# Side-chain replacements in an antibody Fv against a CULT domain protein

The target is a CULT domain-containing protein from Maridesulfovibrio, possibly just one domain of it.

Target (residues written without a prefix): MNNLSHPTAMSLLKTARDTNSSVRNGLQDDSELNTSKYEQFIICKECEHKLTKPTFAIQVNDSHEHSFFNPHGYVFQLRCFSNASGCLTEGPPSSEFTWFSGYSWQITFCGKCFSHLGWKFTSDSNSFFGLIKDKIKNSAK

Starting Fv (heavy chain H: and light chain L:, each numbered sequentially): VH: EVKLLESGGGLVKPGGSLKLSCTASGINVEKNLMSWVRQIPEKRLEWVASIRGEDNRNYPDSVAGRFTISRDNVRNILYLQMSSLRSEDTALYYCARLGSTDYWGQGTLVTVSS VL: DIVMTQAAFSNPVTLGTSASISCRSTKSHLEHLGVALLYWYLQKPGQSPQLLIYQLKYRASGVPNRFSSSGSGTDFTLRISRVEAEDVGVYYCAQQDGQRRTFGGGTKLEIK

All structures and binding effects described here were predicted, not measured.

1. H:S100->D + L:Y58->F increased predicted affinity over the starting Fv. In CDR-H3, serine had only grazed the target, whereas aspartate hydrogen-bonded to the G91 backbone and lay against E90 despite their like charges. In CDR-L2, phenylalanine kept the P92 contact and added W105. Either replacement could have helped, and this mutant became the template.

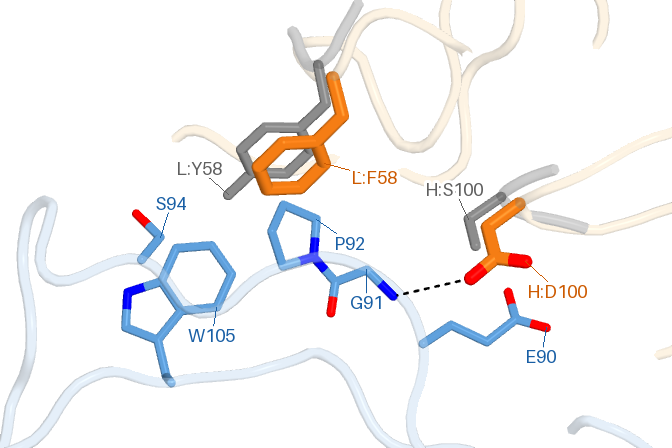
H:S100->D and L:Y58->F near E90, G91, P92 and W105, with old side chains gray, new ones orange and target residues blue. These views use one predicted model apiece and draw its polar contacts as dashes; the description keeps to bonds found in a majority of the models.

2. With H:R52->T + L-chain residues unchanged + H:N56->Y, predicted affinity rose sharply. In CDR-H2, threonine traded arginine's hydrogen bond to the G111 backbone for one to the K112 backbone, still touching F114. Tyrosine lost asparagine's hydrogen bond but spread across C47, K112 and C113. Broader packing and less positive charge beside K112 may both have contributed. Both replacements entered the template.

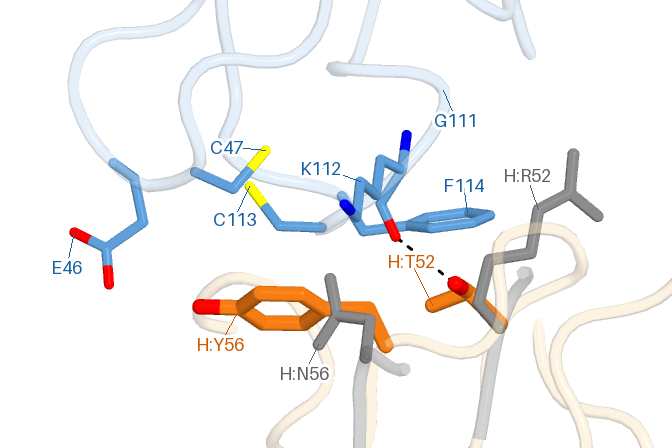
H:R52->T and H:N56->Y beside C47 and the G111 to F114 segment.

3. L:L33->W + L:K57->R decreased predicted affinity. The CDR-L1 leucine had nestled among T98, W99, W105, W119 and F121. Tryptophan, perhaps too bulky, left that aromatic cluster as the Fv shifted. In CDR-L2, arginine kept the charge of lysine but lost its salt bridge to E96.

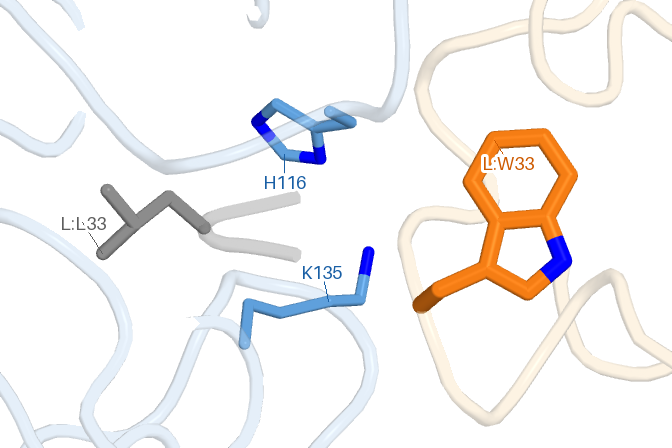
L:L33->W with H116 and K135, the old binder overlaid on the new pose.

4. Predicted affinity was essentially unchanged by H:D100->Y + L:L30->A. Tyrosine gave up the G91 hydrogen bond and the charge near E90, instead covering E90, G91 and P92, while framework L:Y54 lost the latter pair. These changes may have offset each other. In CDR-L1, alanine still reached Y74. The template was kept.

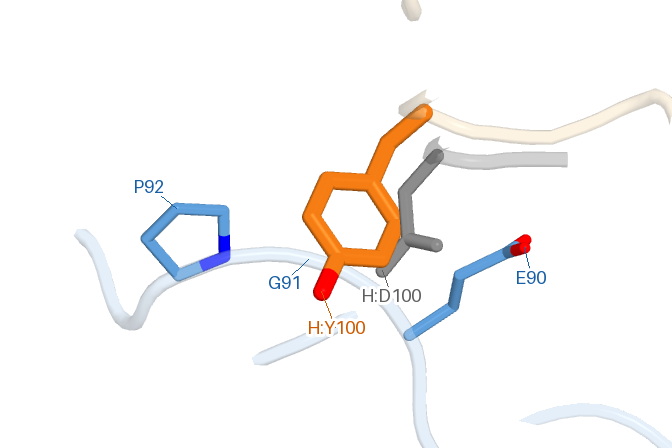
H:D100->Y alongside E90, G91 and P92.

5. H:T52->I + L:L33->F brought a large decrease in predicted affinity. Isoleucine, which has no hydroxyl, lost the K112 backbone hydrogen bond and the packing against K112 and F114, touching L88 instead. Nearby H:E54 also lost H49 and K112. Phenylalanine stayed in the aromatic cluster, so the contacts suggested that more of the damage lay in CDR-H2.

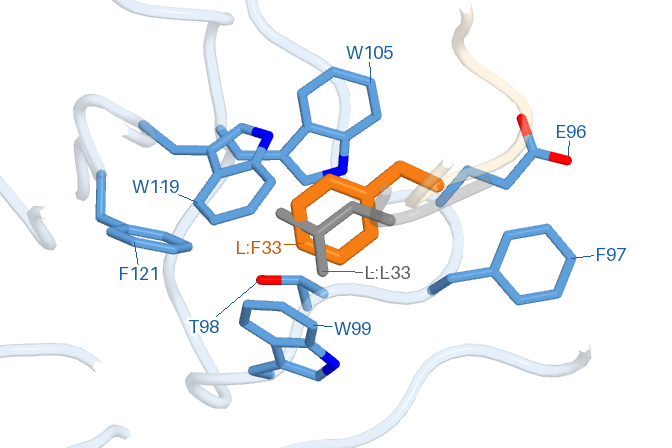
L:L33->F among F97, W99, W105, W119 and F121.

6. Predicted affinity fell with L:G34->S + L:F58->I. The phenylalanine ring had spanned P92, S94 and W105, but isoleucine reached only P92, a plausible cause. Neither residue at L:34 in CDR-L1 made much contact, although replacing glycine can also restrict a loop's shape.

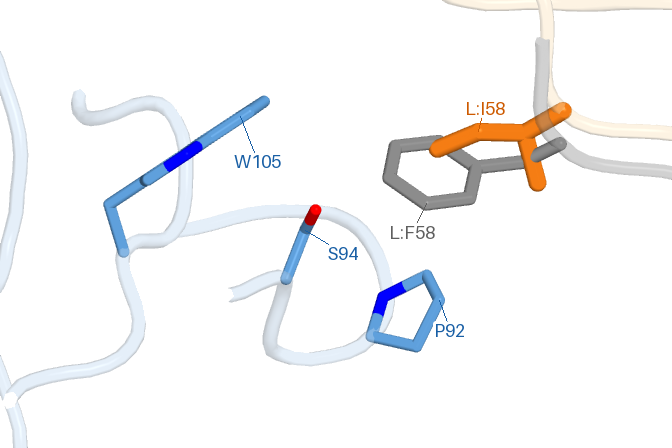
L:F58->I facing P92, S94 and W105.

7. L:H32->V + L:L33->I left predicted affinity about level. Valine lost histidine's F76 contact but kept W119, touched H116 and hydrogen-bonded to N70 through its backbone. Isoleucine retained W99, W105 and W119, suggesting that the cluster accepted another side chain of leucine's size. Neither replacement was retained.

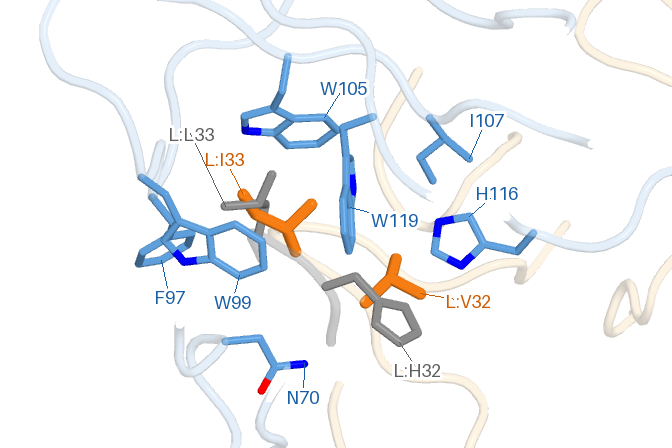
L:H32->V and L:L33->I with N70, W99, W105, H116 and W119.

8. For L:V35->A + L:Q99->V, predicted affinity increased. In CDR-L3, glutamine had only brushed C113 and F114, whereas valine settled against the F114 ring, a suitable nonpolar partner. In CDR-L1, alanine kept W105 and gave up I107, a loss that did not itself explain the gain. This mutant became the template.

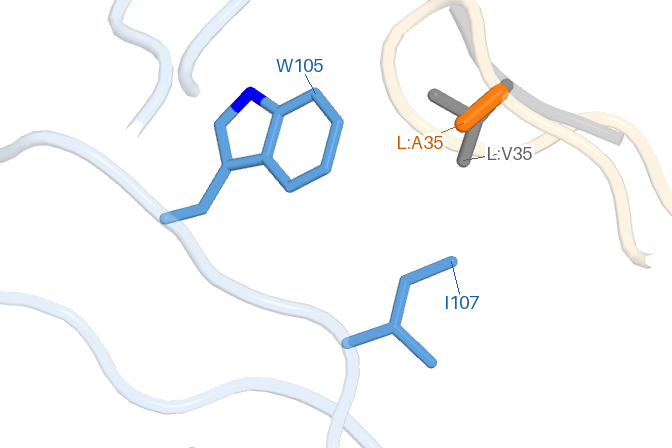
L:V35->A next to W105 and I107.

9. L:E31->P + L:F58->H lowered predicted affinity. Proline, which has no amide hydrogen and constrains the chain, moved the CDR-L1 backbone hydrogen bond from N70 to H116, while L:H32 and L:L37 lost H116. The more polar histidine at L:58 kept only P92. Either change could have been responsible.

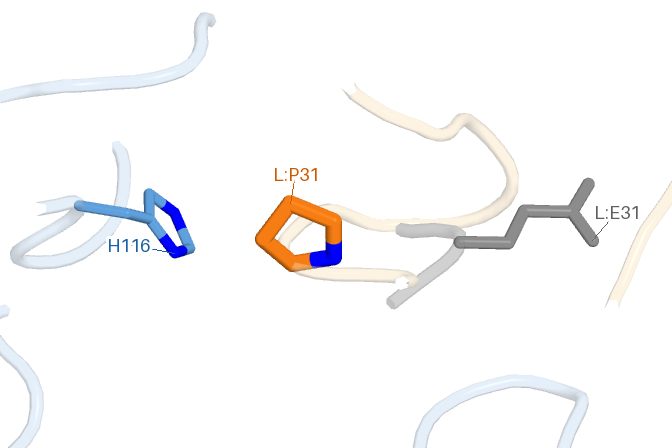
L:E31->P near H116, with the old binder superimposed on the new pose.

10. H:T52->S + H:Y56->F made no appreciable difference to predicted affinity, and the template stood. Serine preserved the K112 backbone hydrogen bond and the F114 contact, and phenylalanine still lay on K112 and C113. Threonine's methyl group and tyrosine's hydroxyl both appeared dispensable.

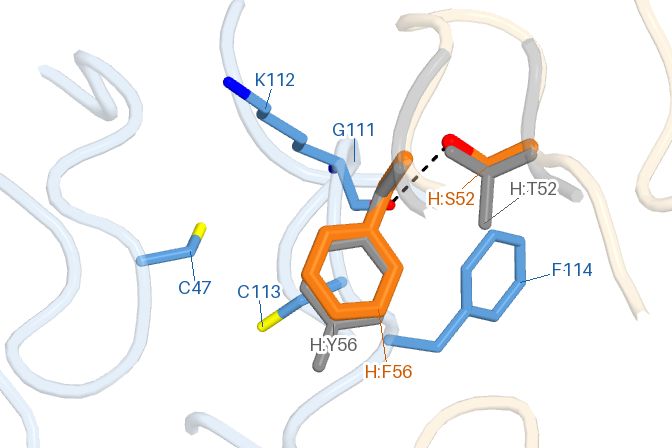
H:T52->S and H:Y56->F with C47, K112, C113 and F114.

11. Predicted affinity held steady with H:T52->S + L:V99->M, which was not carried forward. Serine again hydrogen-bonded to K112. Methionine only skimmed K112, C113 and F114, so valine's closer fit against F114 seemed not to be essential.

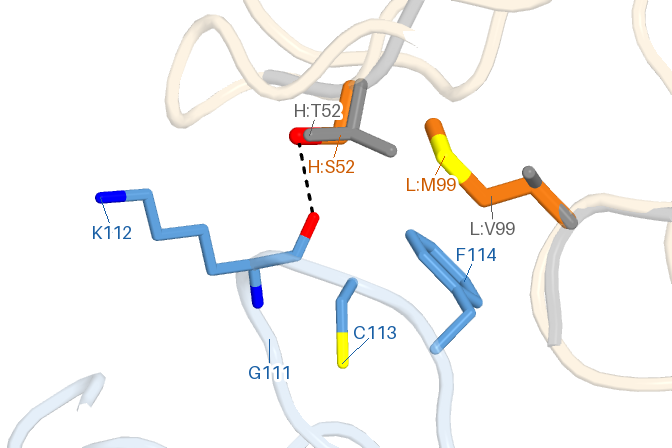
H:T52->S and L:V99->M around K112, C113 and F114.

12. A decrease in predicted affinity followed H:Y56->H + L:L33->F. Histidine kept K112 and C113, and phenylalanine added F121 to leucine's partners. However, L:E31 lost its N70 hydrogen bond and L:H32 lost H116. The larger ring at L:33 may have displaced its neighbors, or the smaller, polar ring at H:56 may have packed less well.

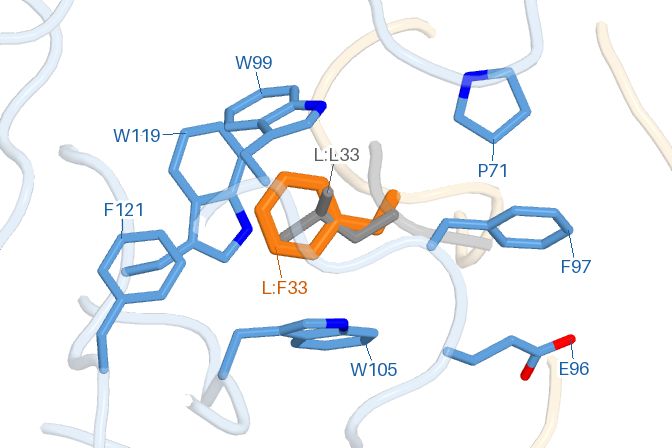
L:L33->F against W99, W105, W119 and F121.

13. H:E54->Q + L:Q55->F gave much the same predicted affinity, leaving the template in place. Glutamine touched H49 and K112 as glutamate had, suggesting that the charge mattered little. In CDR-L2, phenylalanine extended from I107 to E90 and F109, but the wider contact brought no evident gain.

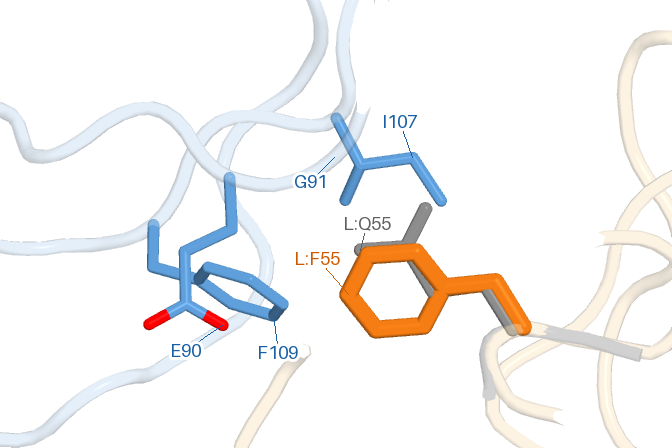
L:Q55->F beside E90, I107 and F109.

14. L:H32->S + L:Q96->F reduced predicted affinity. The small serine kept I107 and W119 but lost F76 and H116. In CDR-L3, glutamine had rested on F109, whereas phenylalanine found no lasting partner. H:D100 also lost its hold on E90 and G91, so the cost may have been spread across the interface.

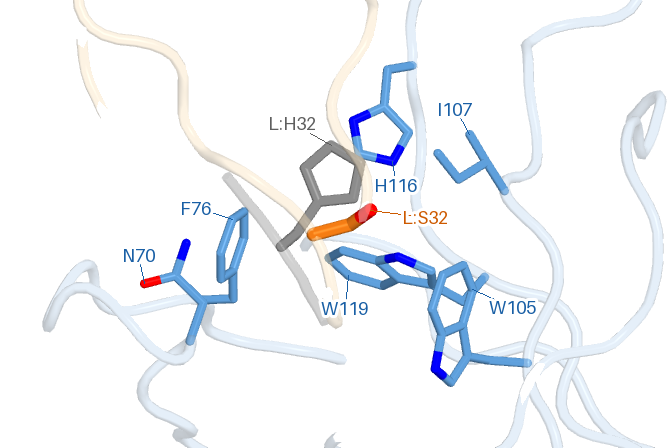
L:H32->S with F76, I107, H116 and W119.

15. Predicted affinity decreased for L:E31->D + L:K57->G. With aspartate, the backbone hydrogen bond to N70 disappeared. Glycine removed both the E96 salt bridge and lysine's contact with W105, and L:L33 lost W105 too. As in mutant 3, the decline accompanied loss of the salt bridge, though neither mutant isolated it.

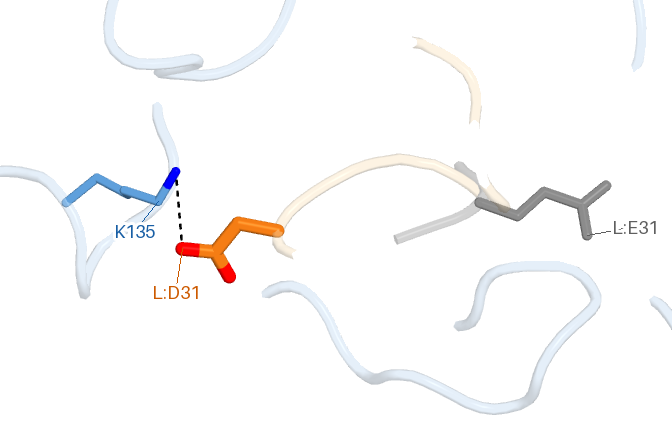
L:E31->D and K135, with the old binder laid over the new pose.

16. H:Y56->N + L:F58->Y decreased predicted affinity steeply. Both replacements restored starting residues. Asparagine touched K112 without reaching C113, and tyrosine kept P92 but lost S94 and W105, perhaps because its hydroxyl fitted poorly there. L:H32 also left F76 and W119. This suggested that at least one of the reversed replacements had mattered greatly.

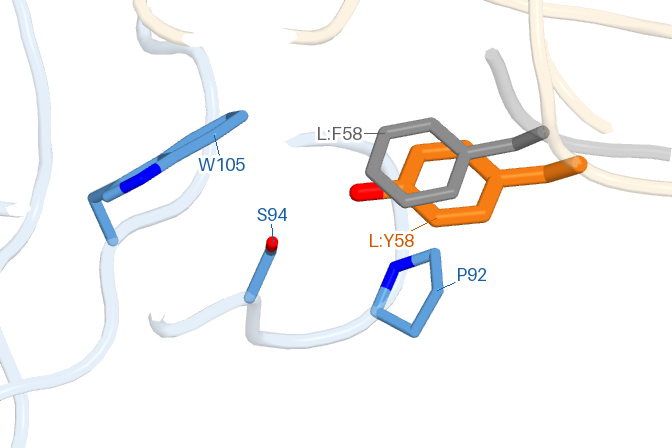
L:F58->Y near P92, S94 and W105.

17. With L:E31->L + L:L33->Q, predicted affinity scarcely moved. Leucine preserved the N70 hydrogen bond, which came from the backbone and needed no acidic side chain. Glutamine kept the tryptophan contacts, reached F121 and hydrogen-bonded to the W99 backbone, possibly offsetting the cost of burying a polar group. The template was unchanged.

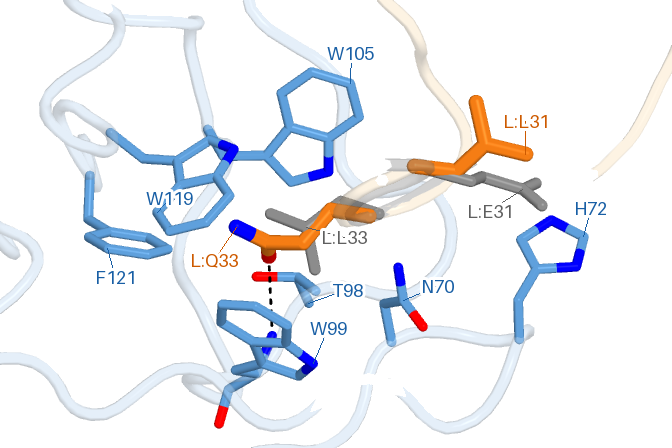
L:E31->L and L:L33->Q with N70, W99, W105, W119 and F121.

Mutant 8 was the best design overall, with much higher predicted affinity than the starting Fv and a confidently modelled interface. It carried H:R52->T + H:N56->Y + H:S100->D + L:V35->A + L:Y58->F + L:Q99->V.

Final Fv: VH: EVKLLESGGGLVKPGGSLKLSCTASGINVEKNLMSWVRQIPEKRLEWVASITGEDYRNYPDSVAGRFTISRDNVRNILYLQMSSLRSEDTALYYCARLGDTDYWGQGTLVTVSS VL: DIVMTQAAFSNPVTLGTSASISCRSTKSHLEHLGAALLYWYLQKPGQSPQLLIYQLKFRASGVPNRFSSSGSGTDFTLRISRVEAEDVGVYYCAQQDGVRRTFGGGTKLEIK

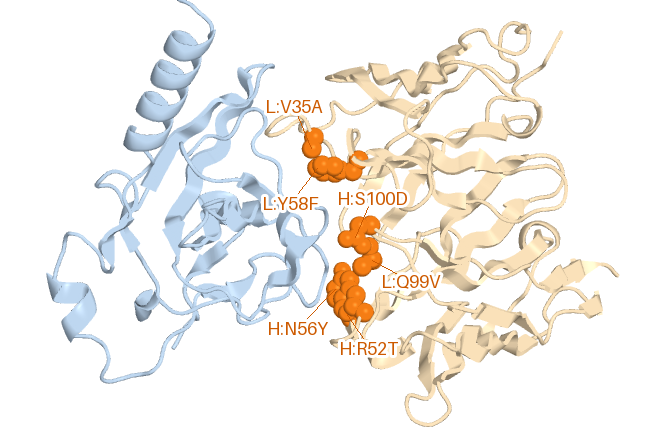
The final complex, with the target pale blue, the Fv pale orange and side chains that differ from the start as orange spheres.

Because replacements came in pairs, the preferences at individual positions remain inferences. Along the target's K112 to F114 loop, the predictions favored a small hydroxyl side chain at H:52, threonine or serine, to bond with the K112 backbone, and tyrosine or phenylalanine at H:56 to cover K112 and C113. Valine or methionine served at L:99 near F114.

At W99, W105 and W119, they favored a medium-sized side chain at L:33: leucine, isoleucine or glutamine. Around this cluster, they favored phenylalanine at L:58 across P92, S94 and W105, lysine at L:57 for E96, a compact alanine at L:35, and a CDR-L1 backbone able to hydrogen-bond to N70. H:100 accepted aspartate or tyrosine beside E90 and G91.

The predictions argued against aromatic rings at L:33, isoleucine at H:52, histidine or asparagine at H:56, and the replacements tried for L:K57 and L:F58. Proline or aspartate at L:31, serine at L:32 or L:34, and phenylalanine at L:96 also appeared only in mutants with decreased predicted affinity.